# Designing an antibody against the toxin RelE

A tyrosine on a loop of RelE, an addiction module toxin from the Patescibacteria group, lay where the heavy and light chains of a designed antibody Fv met. Structures and changes in binding were all predicted by a computational model, and none was measured.

Target: MKLKIHYHRSNSGRNVISDYINLLDKKIQYEIYSFLKRFENDFHFRQYPHCKKITKDVFEIRIKIKDSYRILYGFIYNGAVVFLHIFKKKTNKIPKKDLKLAINRLKSYEQ

Starting Fv: VH: EVQLQQSGPELVKPGASVKVSCKASGYDITRYAVYWVKQNHGESLEWIAYIYALLGYSFYNQKFQGKATVTLDKSSSTAFMHLNSLTSEDSAVYYCARLSLKSAFWGQGTLVTVSA VL: QAVVTQESALTTSPGETVTLTCRSSTGAITDGHYPNWVQEKPDHLFSGLIGVRNKRFPGVPARFSGSLTGDKAVLTITGAQTEDEAIYFCALAYNGHLVFGGGTKLTVL

Predicted complex (target, then binder):
């Protein structure tokens, strides 16, 4: 069964995930969207090492191309996924600002 | 106090359409998903769809794809479910519900009767 | 498509402990299925009881508890009361799809 994926929208209705991806080089865009299609359709791509639990409610998708990209996501009531934030990872740790942003965005969908 | 007030019963002919309303009070209707559920013969429950205005999205049970359309009007704090091309199999009680990790609120139900 | 199975009917007495079960055709129920329980009383009065991770919703009596035991979700009513006579549905989520069990009619004699 195909996983339902939602994308976080800003208060103005902008899809914050696609906006970020669409500014990247076309090759990188293709690779990220290709991985997201695997994530949507294949349960094995929703587990370690492709995904990792970061907090009680926030998870990360690990996308390794030339650079390391992370998508932070969470689940809503019905088990659907909400993509909360995307960033390029520069260090071993998720920056506190990126994690805090994802946590705050997840709260907007009432947990 | 959170409340979901649904529109009254509908008696319609086969082939007609019906629009069920669900007025929310006590909260911002856009911040929670509104679920629609069909109760067959007063017993079994089937999930129809949900609408989550903050996500800008509706999601449907495949069985109801093309049969049901869910919408939401923020200004009236009202969710709607439109059922088209009705048959006797669509006769049921329909519920709206606000279902979340921490709470659940149900409307009182709307009886739809499709009679030739 | 996933099928969620419950006992069709159970009978208990006031003061007794009764357990209602919920099974998934897809295998063991986990927190990832977002198991939850809903009570239907006469004239279509629906009330949520137990949410994800077996949390009681606000205002639900402490005699209601949920658990995941073996492969199934379980609703336990410890010290059943006559007003607990109702139909109990479990609901599971599968990748954003919500599926209800057939409901258990609990009779309290």

Numbering runs sequentially along each chain. Antibody residues are marked heavy or light, and all others belong to the target. Each variant was built on and compared with the best design so far, the template.

Initially, Tyr77 and Asn78 met both chains. Heavy CDR-H2 spanned His6 and the helical Tyr109, while light CDR-L3 lay along the target's N-terminus.

## Heavy Y32D, L54I and L55V

This variant ranked lower than the starting design. Heavy Tyr32 had rested against Glu110, and the two leucines against Tyr109. The new structure was too uncertain to interpret, though an aspartate near Glu110 could be repelled, and β-branched side chains might fit Tyr109 less well.

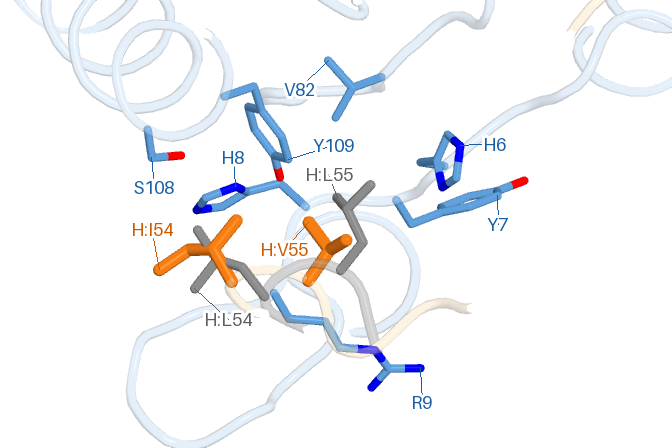
Heavy L55V and L54I are shown near His6, Arg9 and Tyr109, with old side chains gray, new ones orange and target residues blue. Throughout, dashed lines are the polar contacts of just the one model drawn; the discussion ignores those that don't recur across predictions.

## Heavy Y50S and L55N, light N95Y and G96R

Together these changes were predicted to diminish binding. Heavy Tyr50 had hydrogen-bonded to His6, heavy Leu55 had covered Tyr109, and light Asn95 and Gly96 had bonded to the backbone at Met1, Lys4 and Asn78. No reliable arrangement emerged to show which disturbance mattered.

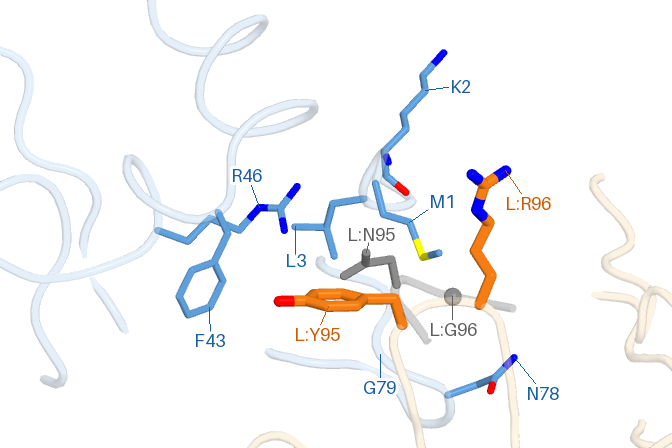
Light N95Y and G96R appear beside Met1, Leu3 and Asn78.

## Heavy Y52V

Valine alone ranked lower. Heavy Tyr52 had lain against Ile76 and Tyr109 and hydrogen-bonded to the latter's backbone. The variant could not be placed confidently, but valine was probably too short to fill the ring's space.

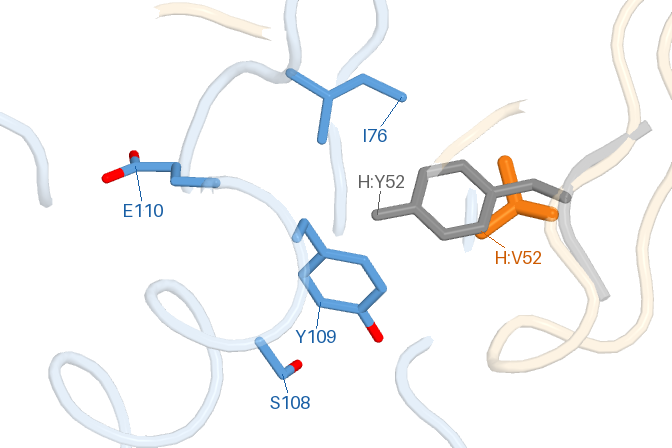
Heavy Y52V is drawn with Ile76 and Tyr109.

## Heavy Y50K, L54F, L55M and Y57P

Predicted binding fell with this set. The original residues had collectively contacted Lys4, His6, Asn78 and Tyr109. The new geometry was uncertain; losing two rings beside His6, or constraining the backbone with proline, could have contributed.

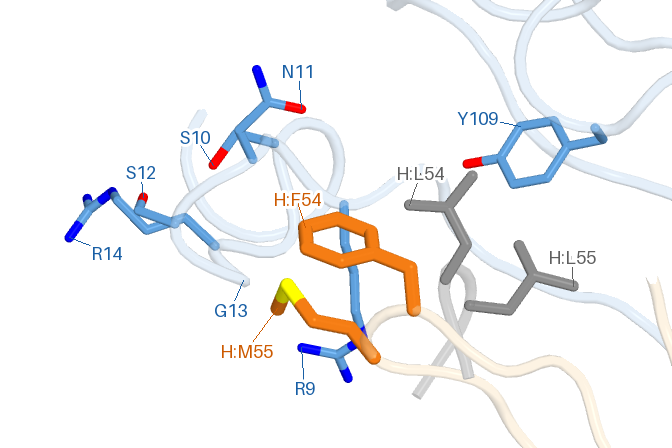
Heavy L55M and L54F, overlaid on the earlier pose, are shown with Arg9 and Tyr109.

## Heavy G56F

Phenylalanine was predicted to boost binding, and this variant became the template. Heavy Gly56 had only grazed Arg9, whereas the ring lay against Arg9 and Gly13. A glycine's backbone is easily approached, so the ring probably covered previously unused surface. Heavy Arg31 also gained contacts with Lys107 and Ser108.

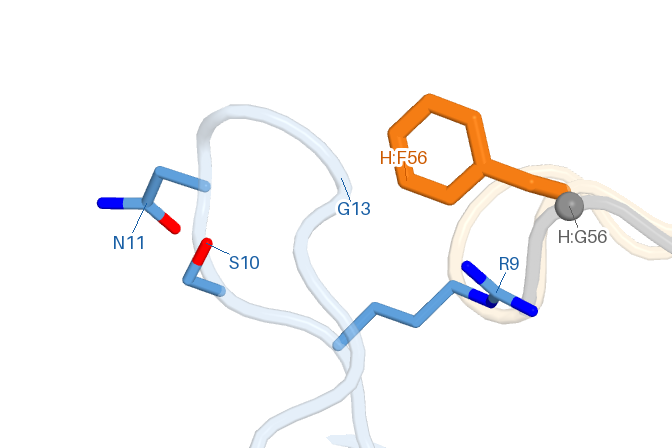
Heavy G56F is shown beside Arg9 and Gly13.

## Heavy F56M, S100D and L101S

This combination ranked far lower. It removed the new ring along with heavy Leu101, which had contacted Ile76, Tyr77 and Gln111, and put an acid near the target's C-terminus. Any of these might have hurt, and the modelled complex was too doubtful to separate them.

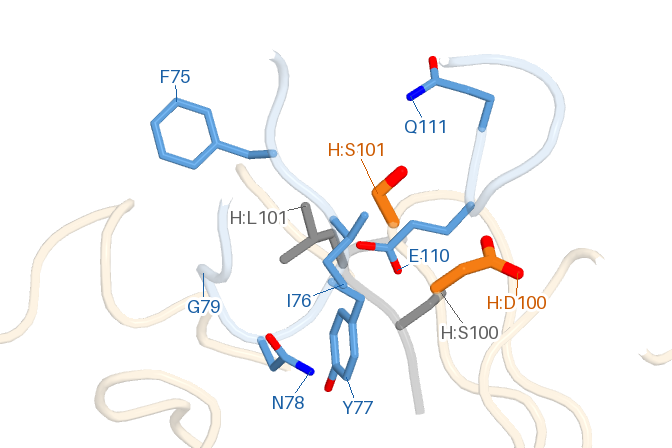
Heavy L101S and S100D appear with Tyr77, Glu110 and Gln111.

## Heavy L54R

Arginine ranked higher and was carried forward. Like the leucine, it leaned against Ser108 and Tyr109, but it also hydrogen-bonded to the backbone of Arg9. Its long aliphatic stem apparently preserved the packing while its polar tip reached a new partner.

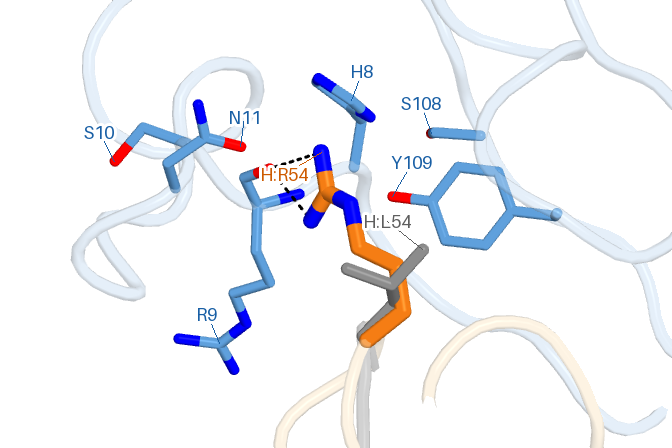
Heavy L54R is drawn among Arg9, Ser108 and Tyr109.

## Heavy Y35H and Y52V, light Y34F

Replacing these tyrosines was predicted to diminish binding sharply. Heavy position 35 moved from Tyr77 to Asn78, and heavy position 52 left Tyr109 and Glu110 for Tyr77. Light Phe34 kept Gly79 but traded Asn78 for Phe75. Heavy Y52V had already fared poorly alone, making it a likely contributor.

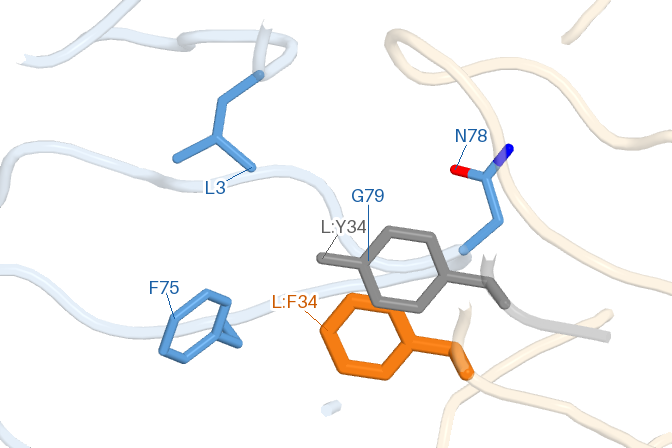
Light Y34F is shown with Phe75, Asn78 and Gly79.

## Heavy R31E, Y57N, F59I and L99I

The variant ranked below the template. Heavy Arg31 had bonded to the backbone of Lys107 and Glu110, whereas glutamate merely brushed Gln111. Heavy Asn57 switched its hydrogen bond from Lys4 to His6, heavy Ile59 touched both, and heavy Ile99 engaged Tyr77 more closely. These gains may not have offset the loosened hold on the C-terminal helix.

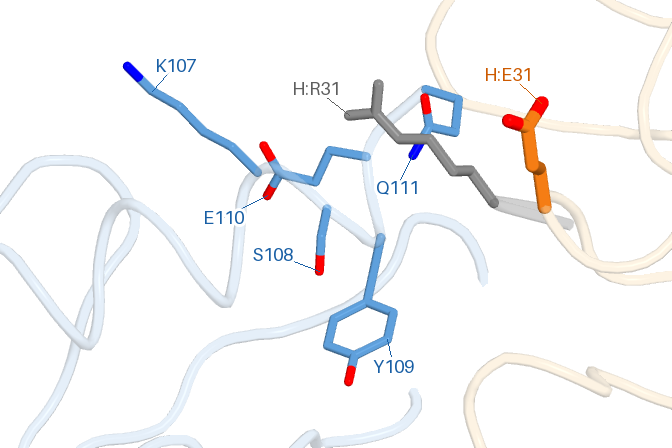
Heavy R31E appears beside Lys107, Glu110 and Gln111.

## Heavy A33M, Y57F and L101K, light N54S

These changes lowered predicted binding. Heavy Met33 newly reached Ile76 and Tyr77, and heavy Phe57 touched Lys4 and His6 without the former hydrogen bond. Heavy Lys101 kept Tyr77 but lost Ile76, while light position 54 stayed clear of the target. A charge in a hydrophobic spot was a plausible cost, though it was not tested alone.

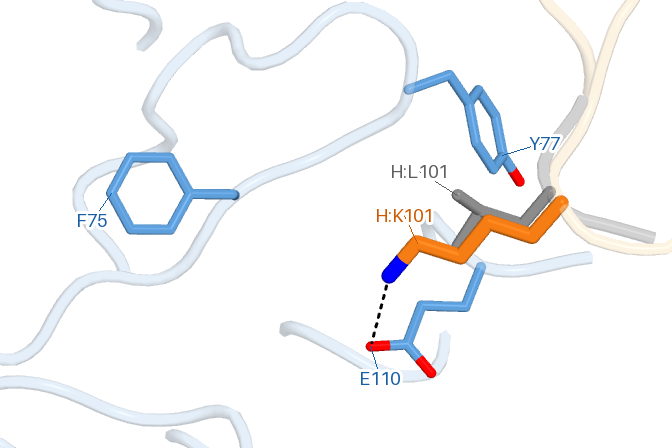
Heavy L101K is shown near Tyr77 and Glu110, with the old binder overlaid on the new pose.

## Heavy L55S and F56S, light H33L and G96Y

The ranking dropped steeply. The serines replaced heavy side chains that had covered His6, Tyr109, Arg9, Ser12 and Gly13; the light residues had only skimmed Met1 and Asn78. With no dependable structure, lost packing and crowding by the new tyrosine both remained possible explanations.

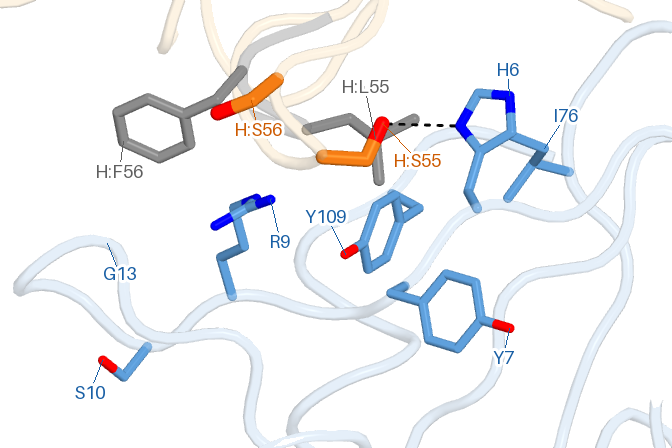
Heavy L55S and F56S are drawn with His6, Arg9, Gly13 and Tyr109.

## Light N54S

Alone, this change left the ranking about level, and the template stayed. Neither residue held a lasting target contact, suggesting that the earlier set containing it had suffered from its heavy-chain changes.

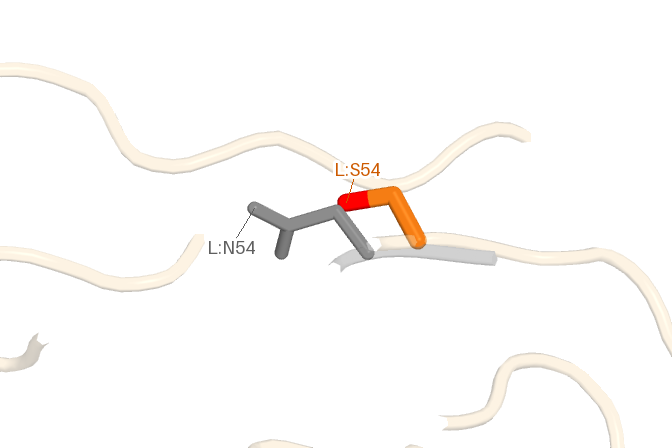
Light N54S is shown with no target residue close enough to draw.

## Heavy Y32S, F56Y and L101M

Predicted binding hardly moved, so none was kept. Heavy Ser32 still met Glu110, heavy Tyr56 still covered Arg9 and Gly13, and heavy Met101 retained Tyr77 while exchanging Ile76 for Gln111. The last two changes preserved aromatic and hydrophobic character, which may explain the tolerance.

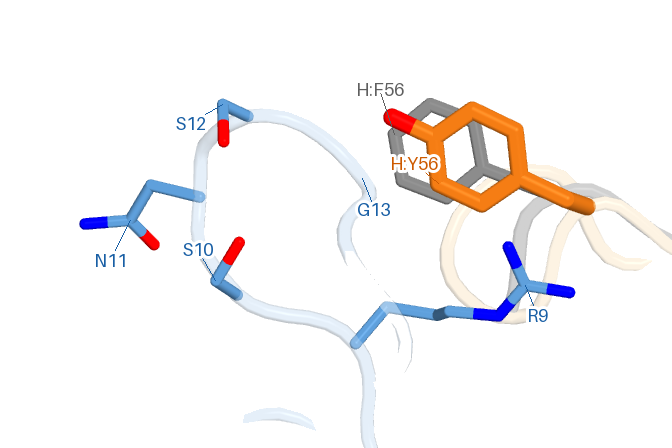
Heavy F56Y appears against Arg9 and Gly13.

## Heavy R54Y

Tyrosine ranked much lower than arginine. Heavy Arg54 had combined packing against Ser108 and Tyr109 with a bond to the Arg9 backbone. The new pose was unreliable, but since leucine had also been accommodated, a bulky, rigid ring probably fitted badly here.

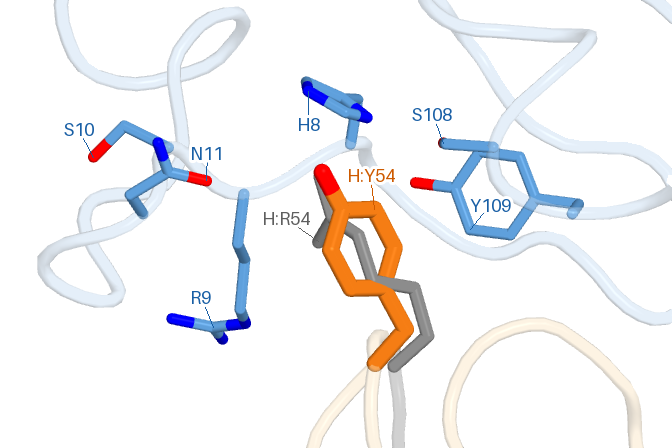
Heavy R54Y is shown among Arg9, Ser108 and Tyr109.

## Heavy A33M, Y52F and Y57F

This trio was predicted to boost binding and became the template. The pose shifted: heavy Met33 reached Ile76 and Tyr77, heavy Phe52 kept Tyr109 but released Glu110, and heavy Phe57 gave up its Lys4 bond to lie against His6 and Tyr109. Heavy Tyr35 and Tyr50 gained hydrogen bonds to Asn78 and His6, respectively, while heavy Arg31 lost its backbone bonds.

Better hydrophobic packing may have been responsible. Heavy A33M and Y57F had also appeared in a lower-ranked variant, so their value seemed to depend on the accompanying changes.

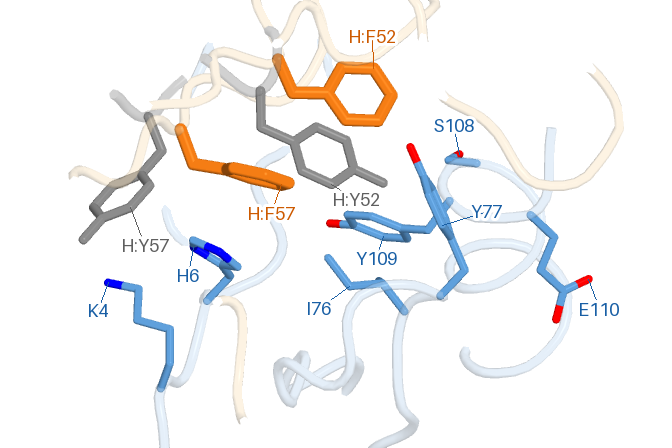
Heavy Y57F and Y52F are drawn with Lys4, His6 and Tyr109.

## Heavy Y32H and S58D, light Y34S and P35I

The variant ranked higher and replaced the template. Heavy His32 kept the Gln111 contact and added a hydrogen bond to its backbone. Light Ser34 surrendered most of the tyrosine's contact with Tyr77, Asn78 and Gly79, but heavy Tyr35 and Leu99 closed in on that loop, perhaps using the freed room. Heavy position 58 still only grazed His6, and light position 35 stayed off the target. No single change could be credited.

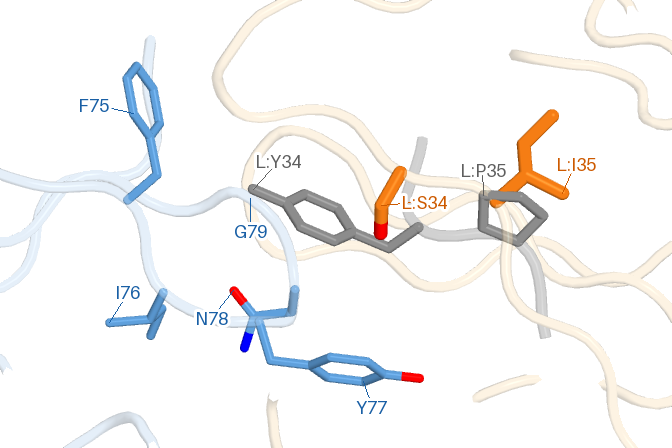
Light Y34S and P35I appear near Tyr77, Asn78 and Gly79.

## Light K55N

Asparagine made no clear difference to predicted binding and was not adopted. Neither side chain engaged the target steadily, and the heavy-chain contacts that shifted elsewhere had little apparent net effect.

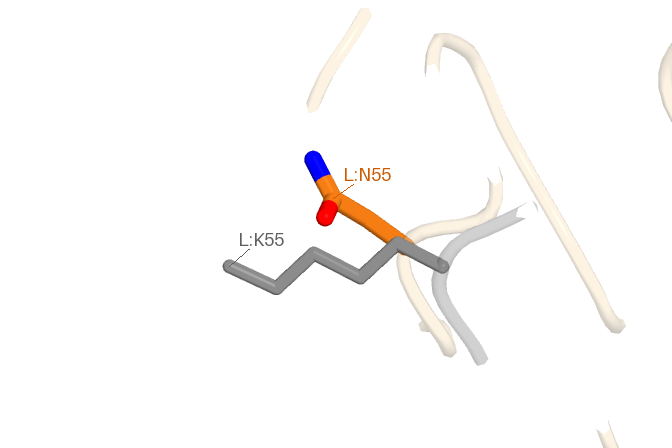
Light K55N is shown with no target residue within drawing range.

## The final design

The best design carried heavy Y32H, A33M, Y52F, L54R, G56F, Y57F and S58D with light Y34S and P35I. It ranked far above the start, with a confidently predicted interface.

Final Fv: VH: EVQLQQSGPELVKPGASVKVSCKASGYDITRHMVYWVKQNHGESLEWIAYIFARLFFDFYNQKFQGKATVTLDKSSSTAFMHLNSLTSEDSAVYYCARLSLKSAFWGQGTLVTVSA VL: QAVVTQESALTTSPGETVTLTCRSSTGAITDGHSINWVQEKPDHLFSGLIGVRNKRFPGVPARFSGSLTGDKAVLTITGAQTEDEAIYFCALAYNGHLVFGGGTKLTVL

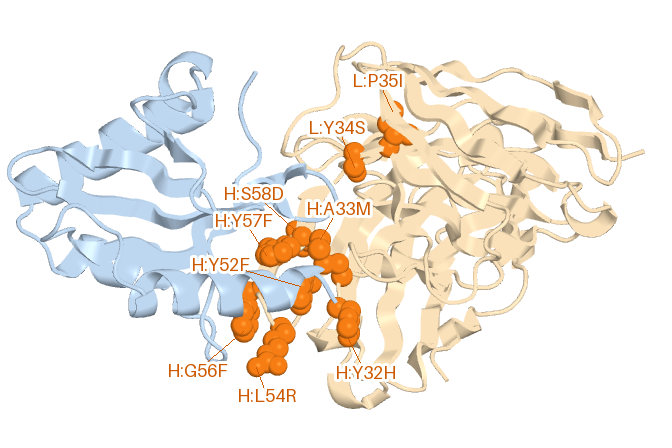
The final complex shows the target in pale blue, the binder in pale orange and the changed side chains as orange spheres.

## What the target wants from a binder

The predictions favored hydrophobic cover for Ile76 and Tyr77, supplied by heavy Met33, Leu99 and Leu101, with methionine apparently tolerated at heavy 101. Polar partners completed this patch: light Asn36 bonded to Tyr77, heavy Tyr35 to Asn78, and light CDR-L3 to the backbone around Asn78 and the N-terminus.

Around His6 and Tyr109, they favored rings at heavy 50, 52 and 57 and leucine at heavy 55, with heavy Tyr50 bonding to His6. The loop from Arg9 to Gly13 suited an aromatic at heavy 56 and flexible arginine at heavy 54, which finally bonded to Asn11. These two positions gave the only gains traced to single changes. At the edges, heavy His32 bonded to Gln111 and light Asp31 formed a salt bridge with Lys53.

The clearest things to avoid were valine at heavy 52 and tyrosine at heavy 54. Small polar residues at heavy 55, serine or lysine at heavy 101, and bulky residues at light 96 also appeared only in lower-ranked variants, although always alongside other changes.